# Substitutions in a nanobody designed against a bacterial DRTGG domain protein

Target, a bacterial DRTGG domain protein: MKVSEICSLIEGVVVIGESRLDDEVEYAFASDLMSDVLTVKIQNFILLTGLCNIQSVRTAEMSDVPYMIVCRNKQVTPDMLEIAEESNIVIICTQYSLFRCAGLLYSNGLKPVY

Starting nanobody, numbered sequentially: EVQLVESGGGLVQPGGSLRLSCAASGYTVDDANNGWYRQAPGKGREFVAAITADGGTFYADSVKGRFTISRDNSKNTVYLQMNSLRAEDTAVYYCAAVIYGKYIRLYWGQGTQVTVSS

Predicted structure:
């Protein structure tokens, strides 16, 4: 599924990383626990989280996760944007809850990491 | 106060063209990421096109080669040129702005209707 299609499915807005909108993503991982994200062995999945702070973007950077969905209209800060820009990470914001986003992506063919 | 006002929608035949305008106030369009989204009846809002502050342009696959996003900084206006229109392009089209500051702020216009019918 293309990142642009994922964005539309969750009624999201692209905050940064528009150059990745044509990328294909096969897996998704939903968690507010960043220590779990660090344990994921595959690198090419879309991260869904309600945790919107510098640590969540740093975790995505450290795990080589190039796609983030930030749920519940959480506000992205300039510090998060700097990291995302440097590491070419797309950030999409949505008003939908983590569960609704996960349900929509799973029902439309994204695979779980485990 | 940020405002986005769309115009240029209307009724057009398949294969026709329209140009949408998004007149912006409260920020300068070259200091923000601007985009177009659309919502068909009974469907969710979907991404159409974006223009970044540095002038990069990006499109959904369904509109590539047919739609062009642009801006005129002197008029503080973002445009969507829509060519080779199809029935599936029928939707309300929304202008969006992603404005950088202490926090990232997202703004939406009220929408303009585009109807493609024979």
């Amino acid at each position: 599924m293309k990142v642009s299609e994922i964005c539309s499915l969750i009624e999201g807005v692209v905050v940064i990383g528009e150059s990745r909108l044509d990328d294909e993503v096969e897996y998704a991982f939903a968690s507010d626990l960043m220590s779990d994200v660090l344990t994921v062995k595959i690198q090419n999945f879309i991260l869904l989280t309600g945790l919107c702070n510098i640590q969540s973007v740093r975790t995505a950077e450290m795990s080589d996760v190039p796609y983030m969905i930030v749920c519940r209209n959480k506000q992205v800060t300039p510090d998060m944007l700097e990291i995302a820009e440097e590491s070419n990470i797309v950030i999409i914001c949505t008003q939908y809850s983590l569960f609704r986003c996960a349900g929509l992506l799973y029902s439309n063919g994204l695979k779980p990491v485990y | 106060e940020v405002q986005l006002v769309e115009s240029g929608g209307g009724l057009v035949q398949p294969g026709g063209s329209l140009r949408l305008s998004c007149a912006a106030s409260g920020y300068t369009v070259d200091d923000a990421n601007n985009g177009w989204y659309r919502q068909a009846p009974g469907k969710g809002r979907e991404f159409v096109a974006a223009i970044t502050a540095d002038g990069g342009t990006f499109y959904a696959d369904s509109v590539k080669g047919r739609f062009t996003i642009s801006r005129d900084n002197s008029k503080n206006t973002v445009y969507l040129q829509m060519n080779s229109l199809r029935a599936e392009d029928t939707a309300v089209y929304y202008c969006a702005a992603v404005i950088y500051g202490k926090y990232i702020r997202l703004y939406w216009g009220q929408g303009t209707q585009v109807t493609v019918s024979s």

All structures were modeled and all effects on binding computed; none has been tested by experiment.

## Trial 1: F58M

F58M, in the binder's CDR2, was computed to be unfavorable. Neither the original aromatic ring nor the flexible methionine gave a reliable model of the complex, so contacts could not explain the loss. The starting design remained the running best.

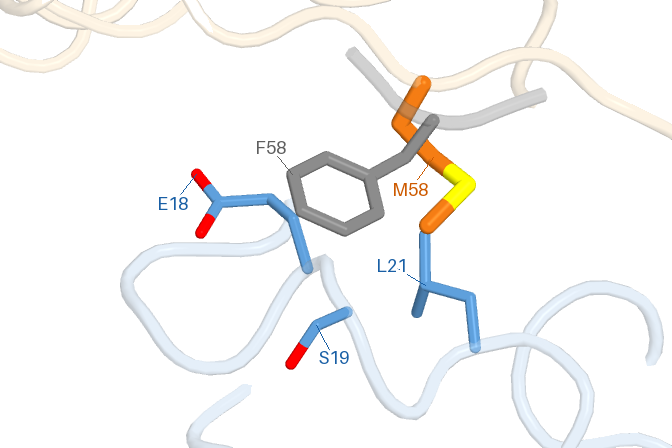
F58M near target Glu18, Ser19 and Leu21, with the old side chain gray, the new one orange and target residues blue. Dashes in these pictures mark polar contacts in a single prediction; the description keeps to bonds found in a majority of the models.

## Trial 2: Y59F

Y59F left predicted binding about the same. Removing this CDR2 hydroxyl gave a phenylalanine that only grazed target Asp22, and the starting model was too uncertain for comparison. Tyr59 was retained.

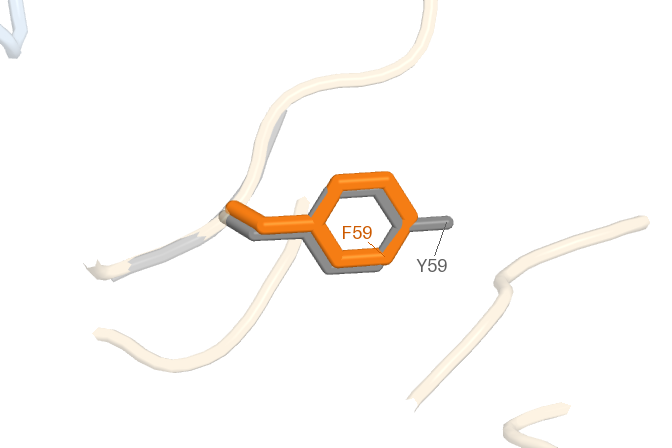
Y59F, with no target residue close enough to be drawn.

## Trial 3: F58L

Predicted binding was weaker with F58L. Leucine kept this CDR2 position hydrophobic but lacked the flat ring, and the binder's placement stayed uncertain, leaving no contacts to interpret. Phe58 was retained.

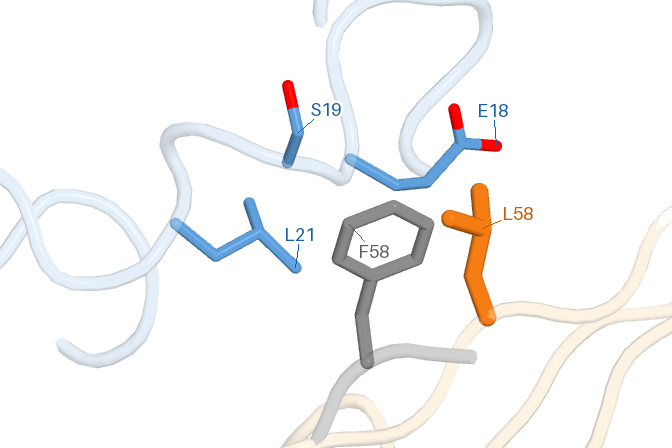
F58L with target Glu18, Ser19 and Leu21.

## Trial 4: F58Y

F58Y was computed to be favorable and became the running best. The binder now had a well-defined placement, with Tyr58 lying against Glu18 and Ser19 on a target helix. The added hydroxyl may have suited the ring to this polar surface, although no hydrogen bond was identified.

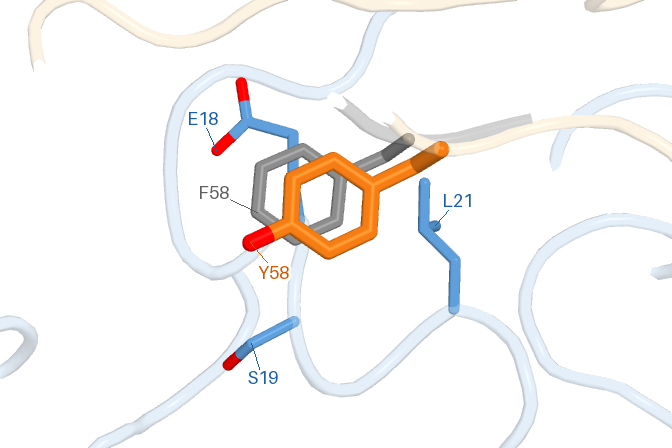
F58Y with target Glu18, Ser19 and Leu21.

## Trial 5: Y58I

With Y58I, predicted binding was much weaker. The packing on target Glu18 and Ser19 gave way to an uncertain placement, perhaps because a branched aliphatic side chain offered neither a broad face nor a polar tip. Tyr58 stayed.

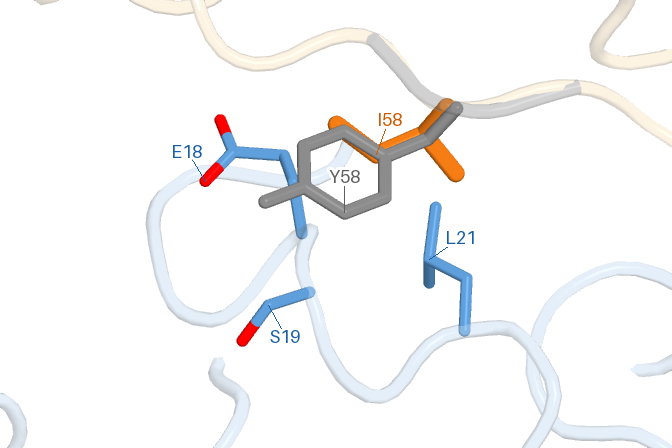
Y58I with target Glu18, Ser19 and Leu21.

## Trial 6: Y100W

Y100W, in CDR3, made little difference to predicted binding. Tyrosine had hydrogen-bonded to the backbone of target Val15 and packed against Leu81. Tryptophan lost that bond but spread across Ile16, Leu81 and Glu85, so wider packing may have offset the loss. It was not adopted.

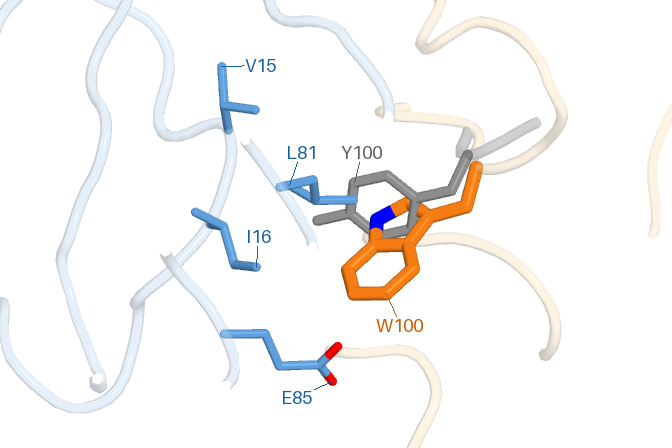
Y100W with target Val15, Ile16, Leu81 and Glu85.

## Trial 7: K102E

K102E was computed to be highly favorable and was carried forward. It reversed a charge in CDR3, yet lysine and glutamate each only brushed target Pro78, so direct contacts did not explain the gain.

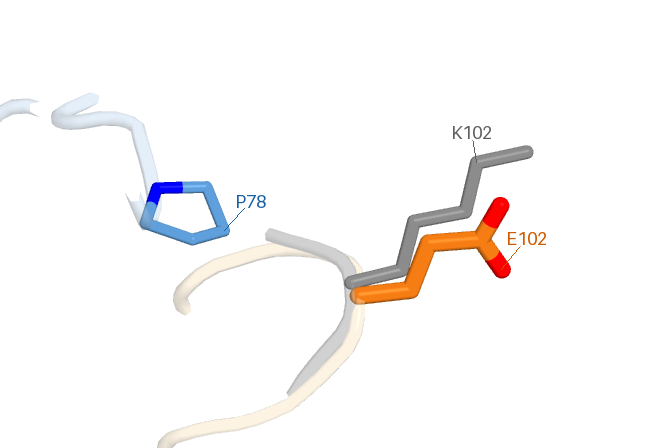
K102E with target Pro78.

## Trial 8: V98A

Predicted binding became much weaker with V98A, which was discarded. The CDR3 valine had packed against Val15 on a target strand, whereas alanine scarcely reached it. Losing two methyl groups probably left this hydrophobic surface poorly covered.

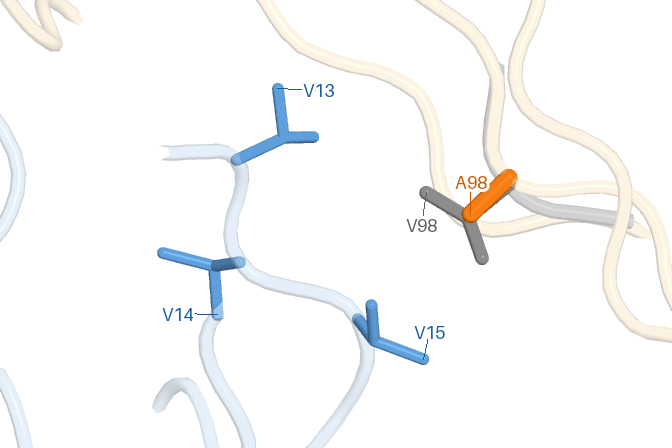
V98A with target Val13, Val14 and Val15.

## Trial 9: I104V

I104V gave stronger predicted binding and joined the running best. Isoleucine, in CDR3, had rested on target Val76 and Leu81. Valine kept both contacts, added Val15, and formed a backbone-to-backbone hydrogen bond with Val76. The smaller side chain may have let the loop settle closer.

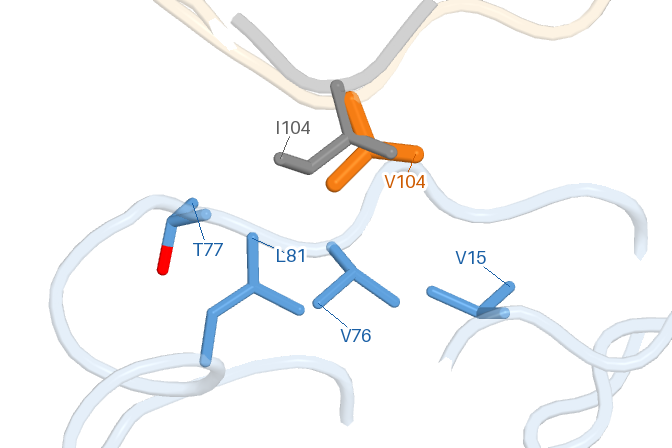
I104V with target Val15, Val76, Thr77 and Leu81.

## Trial 10: N33Q/Y103R

N33Q/Y103R was computed to be unfavorable. In CDR1, the longer glutamine preserved asparagine's hydrogen bond to target Glu18 and added one to the Val14 backbone. In CDR3, arginine packed against target Gln75 as tyrosine had. These contacts did not account for the loss, which could not be assigned to either substitution. Neither was kept.

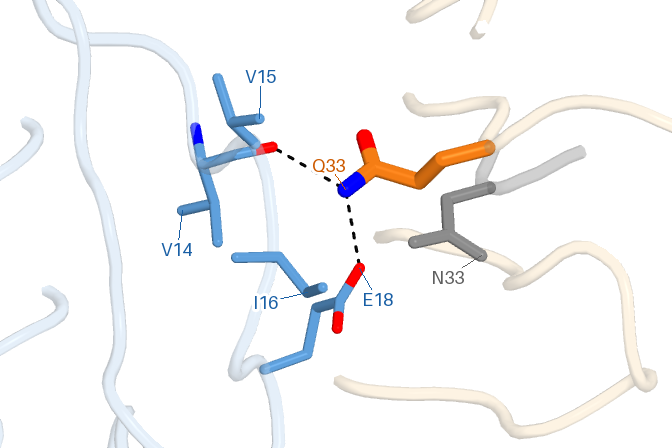
N33Q with target Val14, Val15, Ile16 and Glu18.

## Trial 11: Y58R

Y58R made predicted binding much weaker and was set aside. Arginine might in principle have paired with target Glu18, but the tyrosine's packing on Glu18 and Ser19 was lost along with any reliable placement. Complementary charge apparently could not replace the ring.

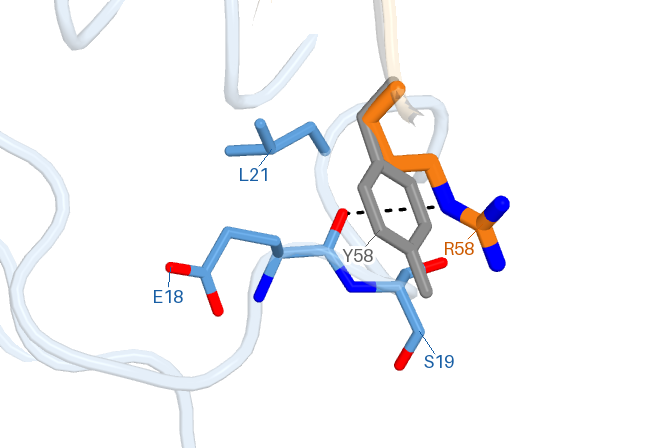
Y58R with target Glu18, Ser19 and Leu21.

## Trial 12: Y100R/Y103T

Predicted binding was stronger with Y100R/Y103T, and both CDR3 substitutions were carried forward. Arg100 gave up tyrosine's hydrogen bond to the target Val15 backbone, kept its packing on Leu81 and formed a salt bridge with Glu85. Thr103 only skimmed target Gln75 and Pro78, where tyrosine had packed on Gln75.

Binder Val104 also gained target Thr77 and Pro78 while losing Val15 and the backbone bond to Val76. The salt bridge plausibly helped, but neither substitution was tried alone.

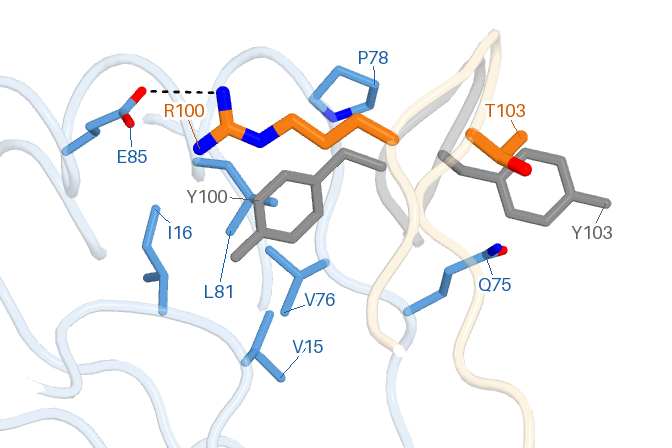
Y100R/Y103T with target Val15, Ile16, Gln75, Val76, Pro78, Leu81 and Glu85.

## Trial 13: V98T

V98T was computed to be highly unfavorable, so Val98 stayed. Threonine, similar in shape, still packed against target Val15, and binder Val104 even regained its backbone bond to target Val76. Placing a hydroxyl against a nonpolar surface was the likely cost. Together with alanine, this suggested that both size and hydrophobicity mattered here.

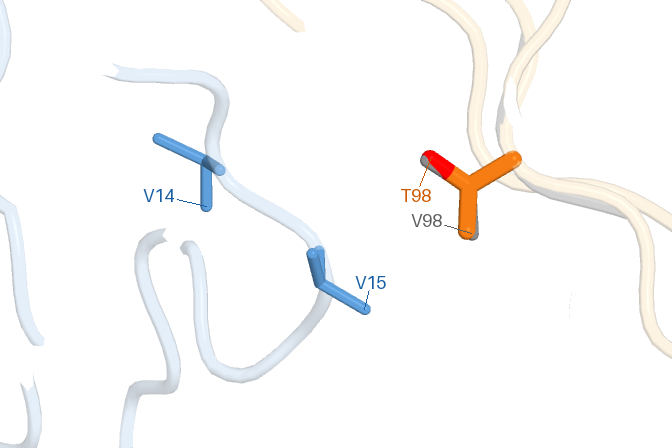
V98T with target Val14 and Val15.

## Trial 14: Y58R

Y58R, now on the running best containing Arg100 and Thr103, again gave much weaker predicted binding. Packing on target Glu18 and Ser19 was once more replaced by an uncertain placement. The altered CDR3 had apparently not relieved the dependence on Tyr58, which was retained.

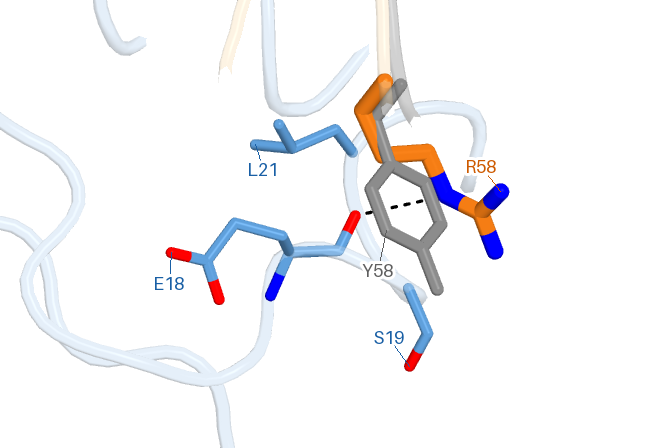
Y58R with target Glu18, Ser19 and Leu21.

## Trial 15: E102L

E102L was computed to be roughly neutral, and Glu102 was kept. Leucine, like glutamate, made only marginal contact with target Pro78. Because an uncharged residue served about as well, the earlier gain probably owed more to removing lysine than to adding a negative charge.

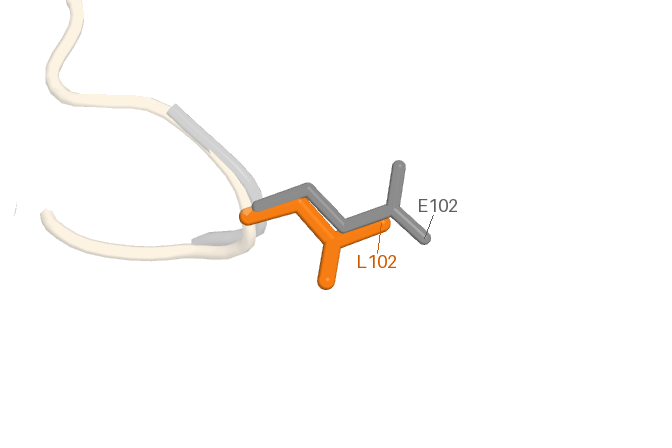
E102L, with no target residue close enough to be drawn.

## Trial 16: Y58V

With Y58V, predicted binding was much weaker, and the substitution was dropped. The binder kept a defined placement, with valine touching target Glu18 and Leu21 in place of Glu18 and Ser19. A small nonpolar side chain seemingly could not match tyrosine's coverage of this polar patch.

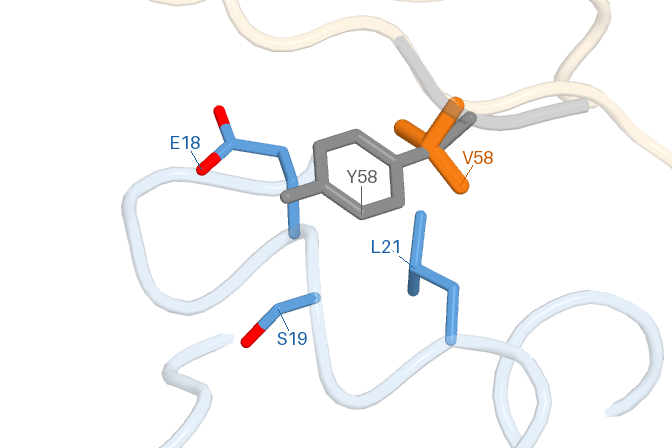
Y58V with target Glu18, Ser19 and Leu21.

## The final design

The best design came from trial 12 and carried F58Y/Y100R/K102E/Y103T/I104V. Its interface was modeled with confidence, and its predicted binding was much stronger than that of the starting nanobody.

Final nanobody: EVQLVESGGGLVQPGGSLRLSCAASGYTVDDANNGWYRQAPGKGREFVAAITADGGTYYADSVKGRFTISRDNSKNTVYLQMNSLRAEDTAVYYCAAVIRGETVRLYWGQGTQVTVSS

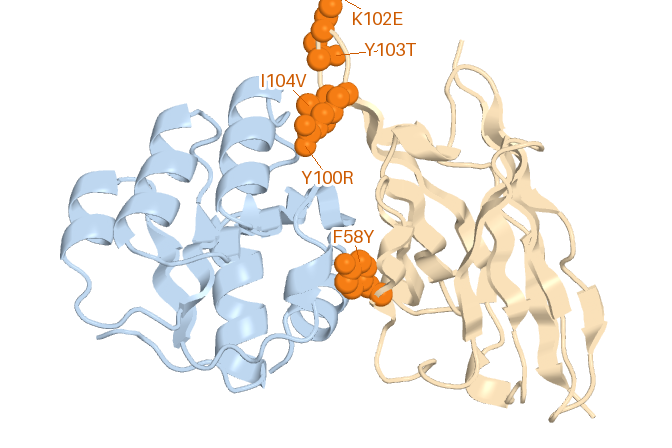
The final complex, with the target pale blue, the binder pale orange and side chains differing from the start as orange spheres.

## What the predictions favored against this target

The predictions depended most clearly on binder Tyr58, against target Glu18 and Ser19, and binder Val98, against target Val15. They favored an aromatic ring with a polar tip at the first and a branched, nonpolar side chain at the second. Elsewhere in CDR3, they favored valine over isoleucine at 104, against the target's Val76 to Leu81 stretch. Arg100, spanning target Leu81 and Glu85, was favored together with Thr103.

Other modeled contacts were not probed individually. Binder Tyr37, Leu106 and Trp108 covered target Val13, Phe47 lay on target Ser4 and Leu21, and Asn33 hydrogen-bonded to target Glu18. Binder Asp61 and Lys64 formed salt bridges with target Lys2 and Asp22, respectively, though each also lay near a like charge.

The predictions argued against aliphatic residues, methionine or arginine at binder position 58, a smaller or polar residue at 98, lysine at 102, and the N33Q/Y103R pair.